# Mutational analysis of a minibinder against a Mesorhizobium immunity protein

The starting design was an 81-residue minibinder that laid two helices and their connecting loop against the strands and loops of an immunity 53 family protein from Mesorhizobium. All structures and effects described here were computed, and none was measured.

Target sequence: MADDALTWLEDWYASQCDGLWEHGYGIEIGNIDNPGWTLKIDLIGTNLQNTPFEEAQHNFDDEVSWWKCWRDAGEFHAVCGARNLRSVIEVFRAWVETNQPK

Starting binder sequence: MRTLEIDVYEGDRLVSRVVLREDGGDRVSITVRWFNADGSESVWRLTVRKSEPSEDRDELYLLLASLSPSVRRAVLRFLEQ

Modelled complex:
């Protein structure tokens, strides 16, 4: 079990790399001026491409610790406060682990 | 027609203006202006429909995330009415 969210995300990314997917898809992490983070993870070509994700949030109308996660047709998205990048990675991780084929 | 205008300051300097206008109880236009220190302006415009909220969801959430928490709270409350 990967206890570190970043190590888990690295492992997940590496597991998607098959010589084709990584040429057009990946993970983007950026900052927002608020301050905070954006996280974008491509789902096209993964086993999650058609897996529903119920959007979720924590304190999205609050100043302290907050995040929002959702998906569209092709990407998982998150936005969060400056200290919440781990939180949104863990939301993605939980969704992936719940929906892993055995 | 409902409207919301919020002016954001750093000290005495106006740094941003957020305007929402609701038309017909459904269409909400959102305009965010930033007034940069060099005198330039940046503008983010988005129109959302309360009847089809998922259509512009990605852009709406990114726009909301770019706002200070107090401004975001006010905008969210306006959209919920």

The first helix, from Arg57 to Ala65, lay across a largely aromatic target surface that included Trp66 and Trp70. The binder's loop met target Asn34, while its second helix faced the target loop running from Phe60 to Glu63. Each mutant was made from the running best and compared with it, and mutations were carried forward only where stated.

## 1. S68K

Binder Ser68, in the connecting loop, only grazed target Asn34. The predicted effect of S68K was inconsequential. Lysine made the same marginal contact, so its added length and charge apparently found no partner.

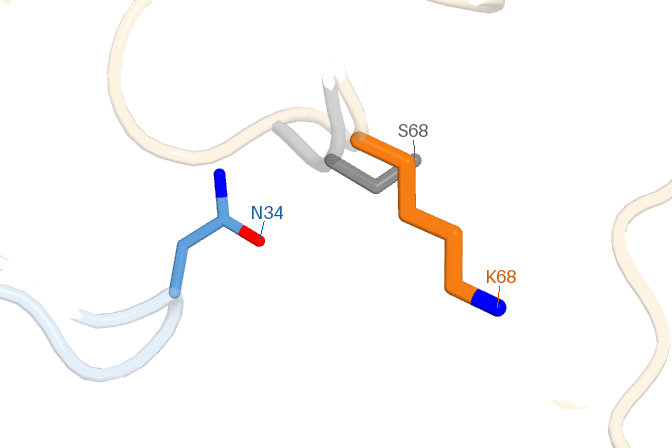
S68K beside target Asn34, with the old side chain in gray, the new one in orange and the target in blue. Here and below, any dashes link polar atoms that lie close in one sampled model; a bond that most other predictions lack is treated as absent in the text.

## 2. Y61Q

Binder Tyr61, in the first helix, hydrogen-bonded to target Glu55 and rested against Glu55, Lys68 and Trp70. Y61Q greatly weakened predicted binding, and the mutant could not be placed reliably on the target. Glutamine can form hydrogen bonds, but probably could not replace the broad, rigid surface of the ring.

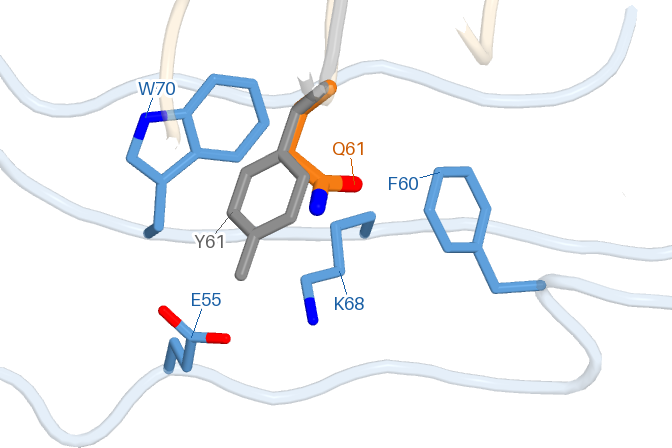
Y61Q superposed on the earlier pose, with target Glu55, Phe60, Lys68 and Trp70.

## 3. L62Y

Binder Leu62, also in the first helix, scarcely reached target Thr38 and Val79. According to the prediction, the L62Y mutant bound better than the starting design, and it became the running best. Tyrosine lay against target Thr38, Lys40, Trp70 and Val79 and hydrogen-bonded to His77. It seemed to fill space that leucine had left open while offering a polar group to the histidine.

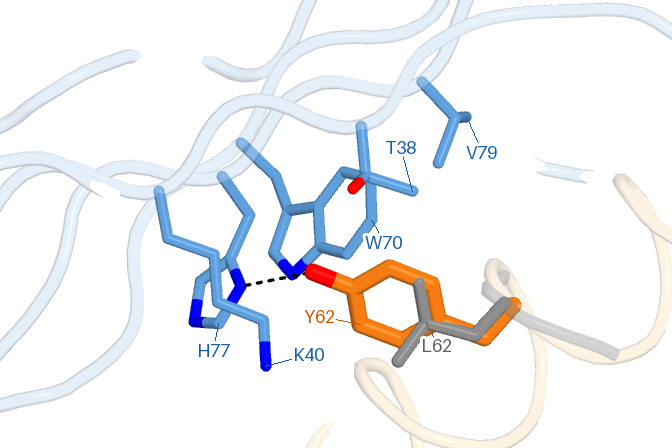
L62Y with target Thr38, Lys40, Trp70, His77 and Val79.

## 4. D58T

In the first helix, binder Asp58 hydrogen-bonded to target Trp70 but pressed against the similarly charged Asp72. D58T yielded a binder predicted to grip more firmly, and was carried forward. Threonine hydrogen-bonded to both target residues and nestled against Trp70, while binder Tyr62 gained packing with target His77. The likely benefit was the exchange of charge repulsion for a hydrogen bond.

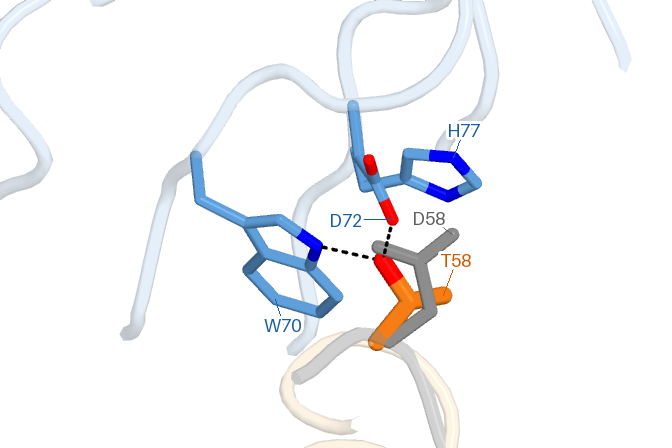
D58T with target Trp70, Asp72 and His77.

## 5. Y62E, S68K and V75A

Binder Tyr62 contacted target Thr38, Trp70, His77 and Val79; Ser68 skimmed target Asn34; and Val75, in the second helix, had no lasting contact. The computed effect of the three mutations was detrimental.

Glu62 retained only a faint contact with target Val79, and the other two positions behaved as before. New contacts from binder Arg57, Arg72 and Leu76 did not compensate. Loss of the tyrosine was the most plausible cause, although it was not isolated.

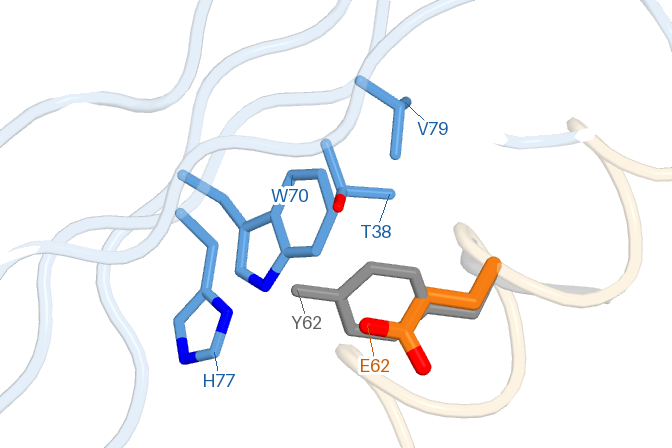
Y62E with target Thr38, Trp70, His77 and Val79.

## 6. Y61F, Y62A and L76P

Both binder tyrosines bordered target Trp70, with Tyr61 bonded to Glu55 and Tyr62 to His77. Binder Leu76, in the second helix, brushed target Phe60 and Asp61. Together, the mutations sharply weakened modelled binding.

Phe61 preserved the packing but lacked the hydrogen bond, and neither Ala62 nor Pro76 engaged the target. Binder Arg57 and Arg73 lost bonds to the target backbone, though Arg72 gained one. Proline may also have distorted the helix, and these effects could not be separated.

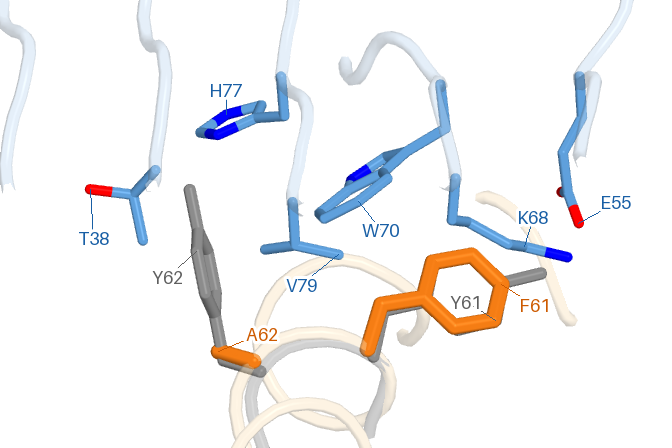
Y61F and Y62A with target Thr38, Glu55, Lys68, Trp70, His77 and Val79.

## 7. R57D, Y61L and Y62H

Binder Arg57, in the first helix, formed a salt bridge with target Glu55 and a hydrogen bond to the backbone of Arg71, while the two tyrosines covered the surface around Trp70. The triple mutant was predicted to bind far worse than the running best. No dependable binding arrangement emerged. An aspartate near target Glu55 and the loss of both tyrosines could each have contributed.

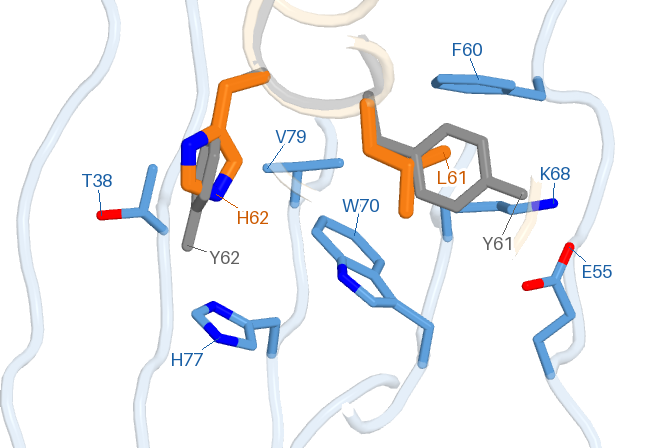
Y62H and Y61L superposed on the earlier pose, with target Thr38, Glu55, Phe60, Lys68, Trp70, His77 and Val79.

## 8. R57M, Y61F and L76F

Binder Arg57 and Tyr61 both bonded to target Glu55, whereas Leu76 lay at the fringe of target Phe60 and Asp61. These mutations produced a binder with a much looser predicted grip.

Met57 made no persistent contact, Phe61 kept its packing without the hydrogen bond, and Phe76 settled against target Phe60. Removing both polar partners of Glu55 probably outweighed the added nonpolar contact, though no single mutation could be blamed.

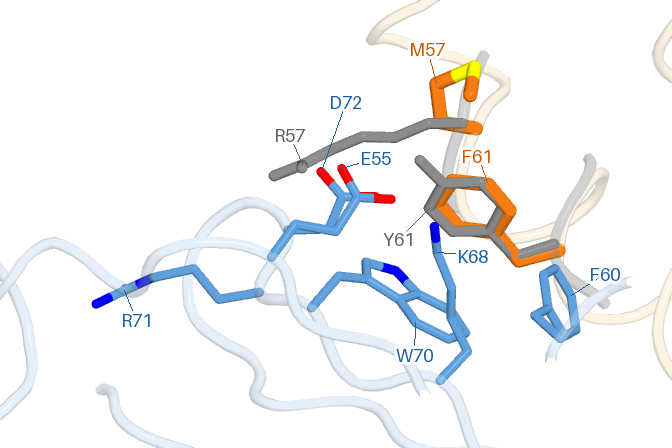
Y61F and R57M with target Glu55, Phe60, Lys68, Trp70, Arg71 and Asp72.

## 9. V19D

Binder Val19, in the second strand, had no regular contact with the target. In the model, V19D proved inconsequential. Aspartate likewise stayed clear of the interface, which presumably explained the tolerance of its charge.

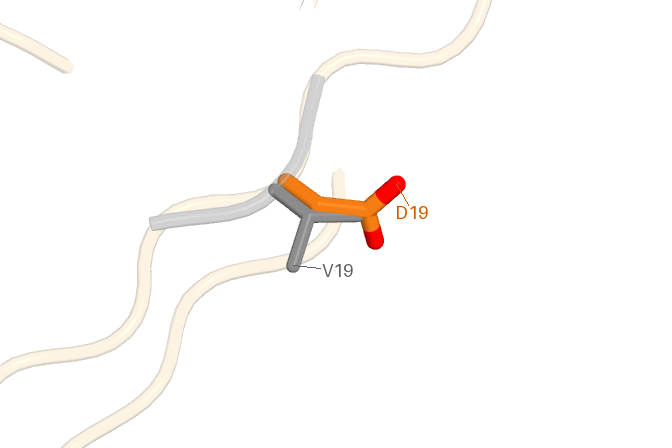
V19D, with no target residue close enough to be drawn.

## 10. Y62N

Binder Tyr62 spanned target Thr38, Trp70 and Val79 and hydrogen-bonded to His77. Y62N weakened predicted binding. Asparagine only just reached target Trp70 and Val79, although binder Arg57 gained contact with Trp70. This single mutation suggested that a short polar side chain could neither fill the site nor reach the histidine.

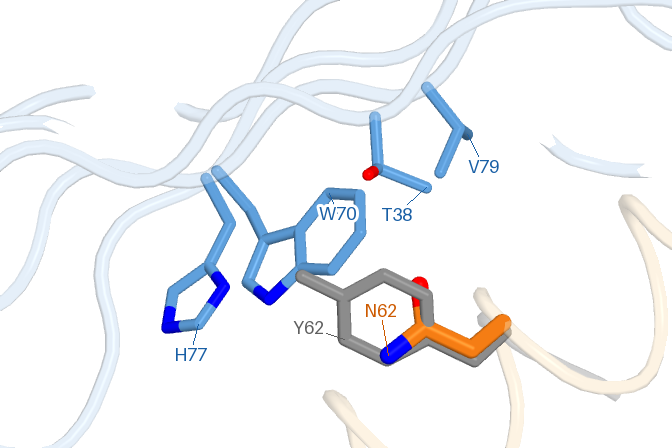
Y62N with target Thr38, Trp70, His77 and Val79.

## 11. L76I

Binder Leu76 made glancing contact with target Phe60 and Asp61. By prediction, the L76I mutant bound much like the running best. Isoleucine met the same residues just as lightly, as might be expected of a conservative change at the periphery.

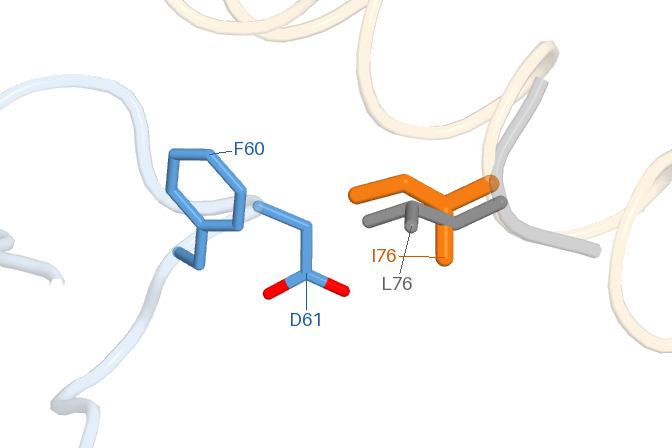
L76I with target Phe60 and Asp61.

## 12. V8K

Binder Val8, in the first strand, did not consistently meet the target. V8K gave a binder expected to hold about as firmly as the running best. Lysine also found no partner, probably lying too far away to exploit the target's acidic residues.

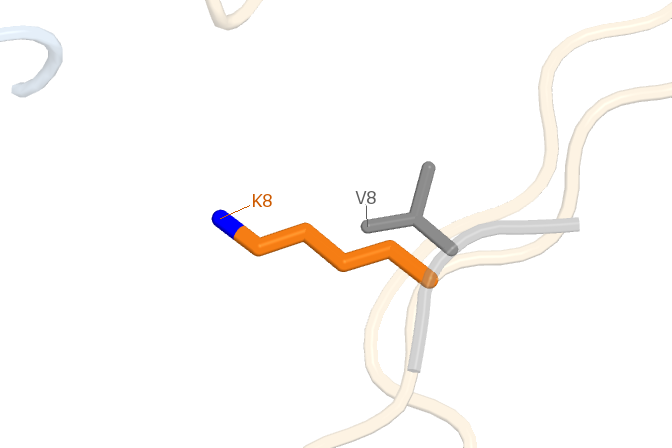
V8K, with no target residue within drawing range.

## 13. L67A

Binder Leu67, in the loop, hydrogen-bonded through its backbone to target Asn34. The modelled effect of L67A was detrimental. That bond survived, and binder Arg72 even gained one to the backbone of target Asp62, so the contacts did not explain the result. The leucine side chain may have helped to hold the loop in shape.

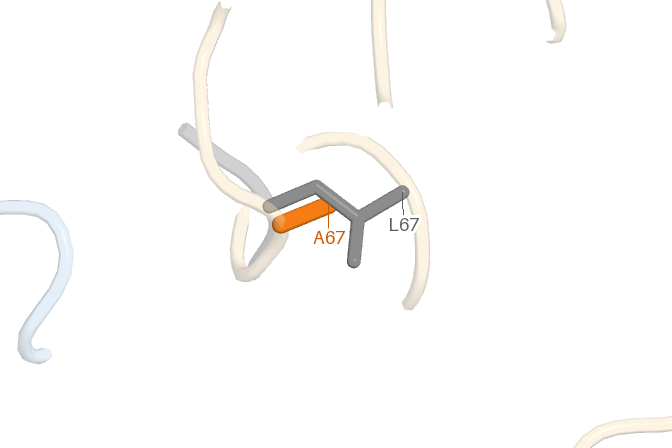
L67A, with no target residue near enough to be shown.

## 14. L76M

Binder Leu76 sat at the margin of target Phe60 and Asp61. L76M left predicted binding essentially unchanged. Methionine made fuller contact with Phe60, but extra packing at this edge seemed to count for little.

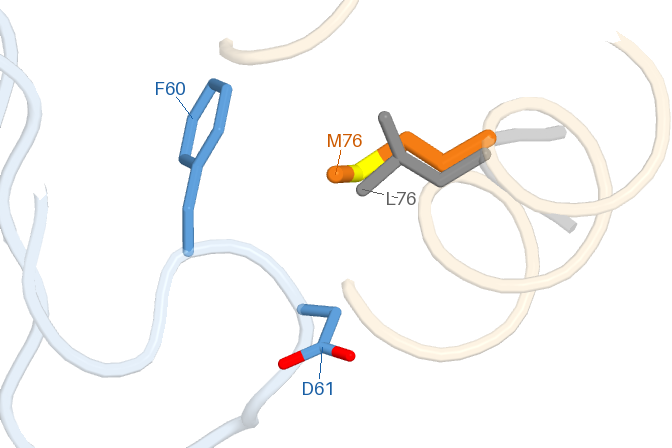
L76M with target Phe60 and Asp61.

## 15. R45P, S68K and P69G

Binder Arg45, in the fourth strand, had no stable target contact, and Ser68 grazed target Asn34. Binder Pro69, at the start of the second helix, leaned against target Asp62 and Glu63. According to the prediction, this mutant bound better than the running best, and all three mutations were carried forward.

Pro45 stayed out of the interface, Lys68 lightly touched target Asn34 and Glu63, and Gly69 formed a backbone hydrogen bond to Glu63. Binder Arg57 gained packing with target Trp70, and Arg72 bonded to the backbone of target Asp62, but both contacts had also appeared in poorer mutants.

Unlike proline, glycine has a backbone NH, which at the start of a helix is free to bond to a carboxylate. This was a plausible source of the gain, particularly as S68K alone had been neutral, but P69G was never tested by itself.

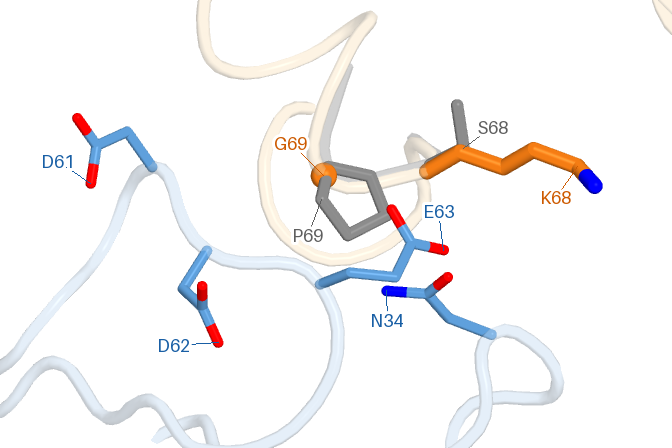
P69G and S68K with target Asn34, Asp61, Asp62 and Glu63.

## 16. R73A

Binder Arg73, in the second helix, lay against target Asp61 and hydrogen-bonded to its backbone. R73A yielded a binder with about the same computed grip. Alanine kept contact with Asp61 but lost the bond, which therefore appeared dispensable.

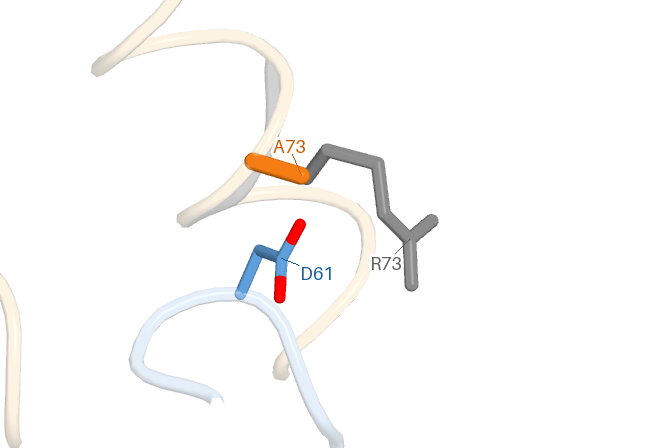
R73A with target Asp61.

## 17. S70E

Binder Ser70, early in the second helix, made a backbone hydrogen bond to target Glu63. The predicted consequence of S70E was negligible. Glutamate kept only a slight contact with Glu63, suggesting that this bond, too, contributed little.

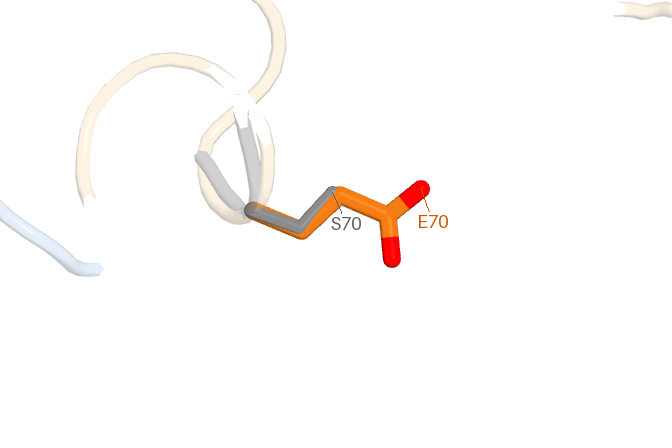
S70E, with no target residue close enough to appear.

## 18. A65R

Binder Ala65, in the first helix, fitted against target Trp66 and Val79 and bonded through its backbone to Asn34. A65R severely weakened predicted binding.

Arginine added hydrogen bonds to target Asn34 and the backbones of Phe60 and Asp62, and lay against Phe60 and Trp66; binder Arg72 also gained a salt bridge to target Glu63. However, binder Arg57 lost its hold on target Glu55, Trp70 and Arg71. The bulky side chain probably displaced the helix, creating local contacts at the expense of a more valuable anchor.

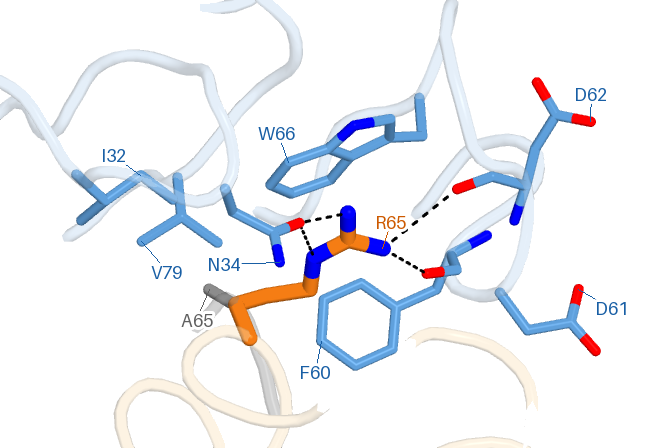
A65R with target Ile32, Asn34, Phe60, Asp61, Asp62, Trp66 and Val79.

## 19. Y62W

Binder Tyr62 rested among target Thr38, Trp70, His77 and Val79, with a hydrogen bond to the histidine. The Y62W mutant was predicted to bind worse than the running best. Tryptophan kept Thr38 and Trp70 but lost His77 and Val79. Aromatic bulk thus seemed insufficient without the shape and hydroxyl of tyrosine.

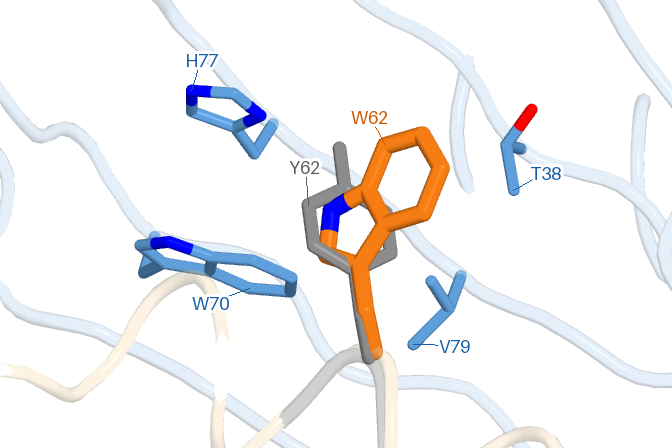
Y62W with target Thr38, Trp70, His77 and Val79.

## The final design and the target's preferences

The best design overall was mutant 15, carrying R45P, D58T, L62Y, S68K and P69G. Its interface was modelled with confidence, and it was predicted to bind far better than the starting design.

Final binder sequence: MRTLEIDVYEGDRLVSRVVLREDGGDRVSITVRWFNADGSESVWPLTVRKSEPSEDRTELYYLLASLKGSVRRAVLRFLEQ

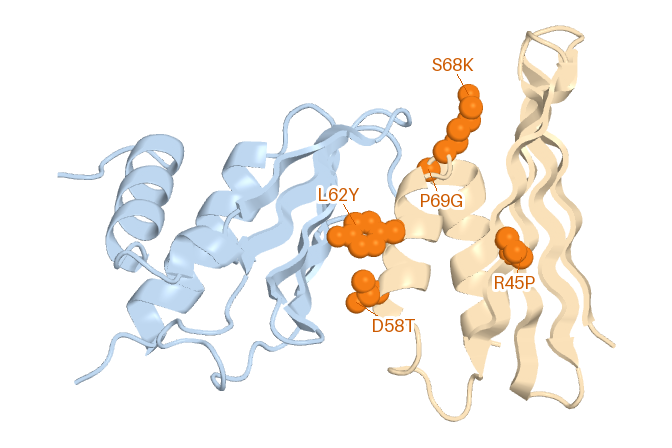
The final complex, with the target in pale blue, the binder in pale orange and side chains that differ from the start as orange spheres.

The predictions favored an interface carried by the binder's first helix around target Trp70. They preferred tyrosine at binder position 61 and, less directly, arginine at 57, both engaging target Glu55. Position 58 was better served by neutral, hydrogen-bonding threonine than by an acid beside target Asp72. Tyrosine was the best residue tried at 62, where it combined packing with a bond to target His77, while position 65 favored a small side chain against target Trp66 and Val79.

Beyond that helix, the models favored leucine at binder position 67 and, tentatively, a free backbone NH at 69 facing target Glu63. Binder Arg72 lay against target Phe60 and Trp66 but was never mutated. Binder positions 8, 19, 68, 70, 73 and 76 tolerated the single changes tried. The predictions argued against replacing either tyrosine, leaving target Glu55 without polar partners, or crowding position 65, even when doing so added hydrogen bonds.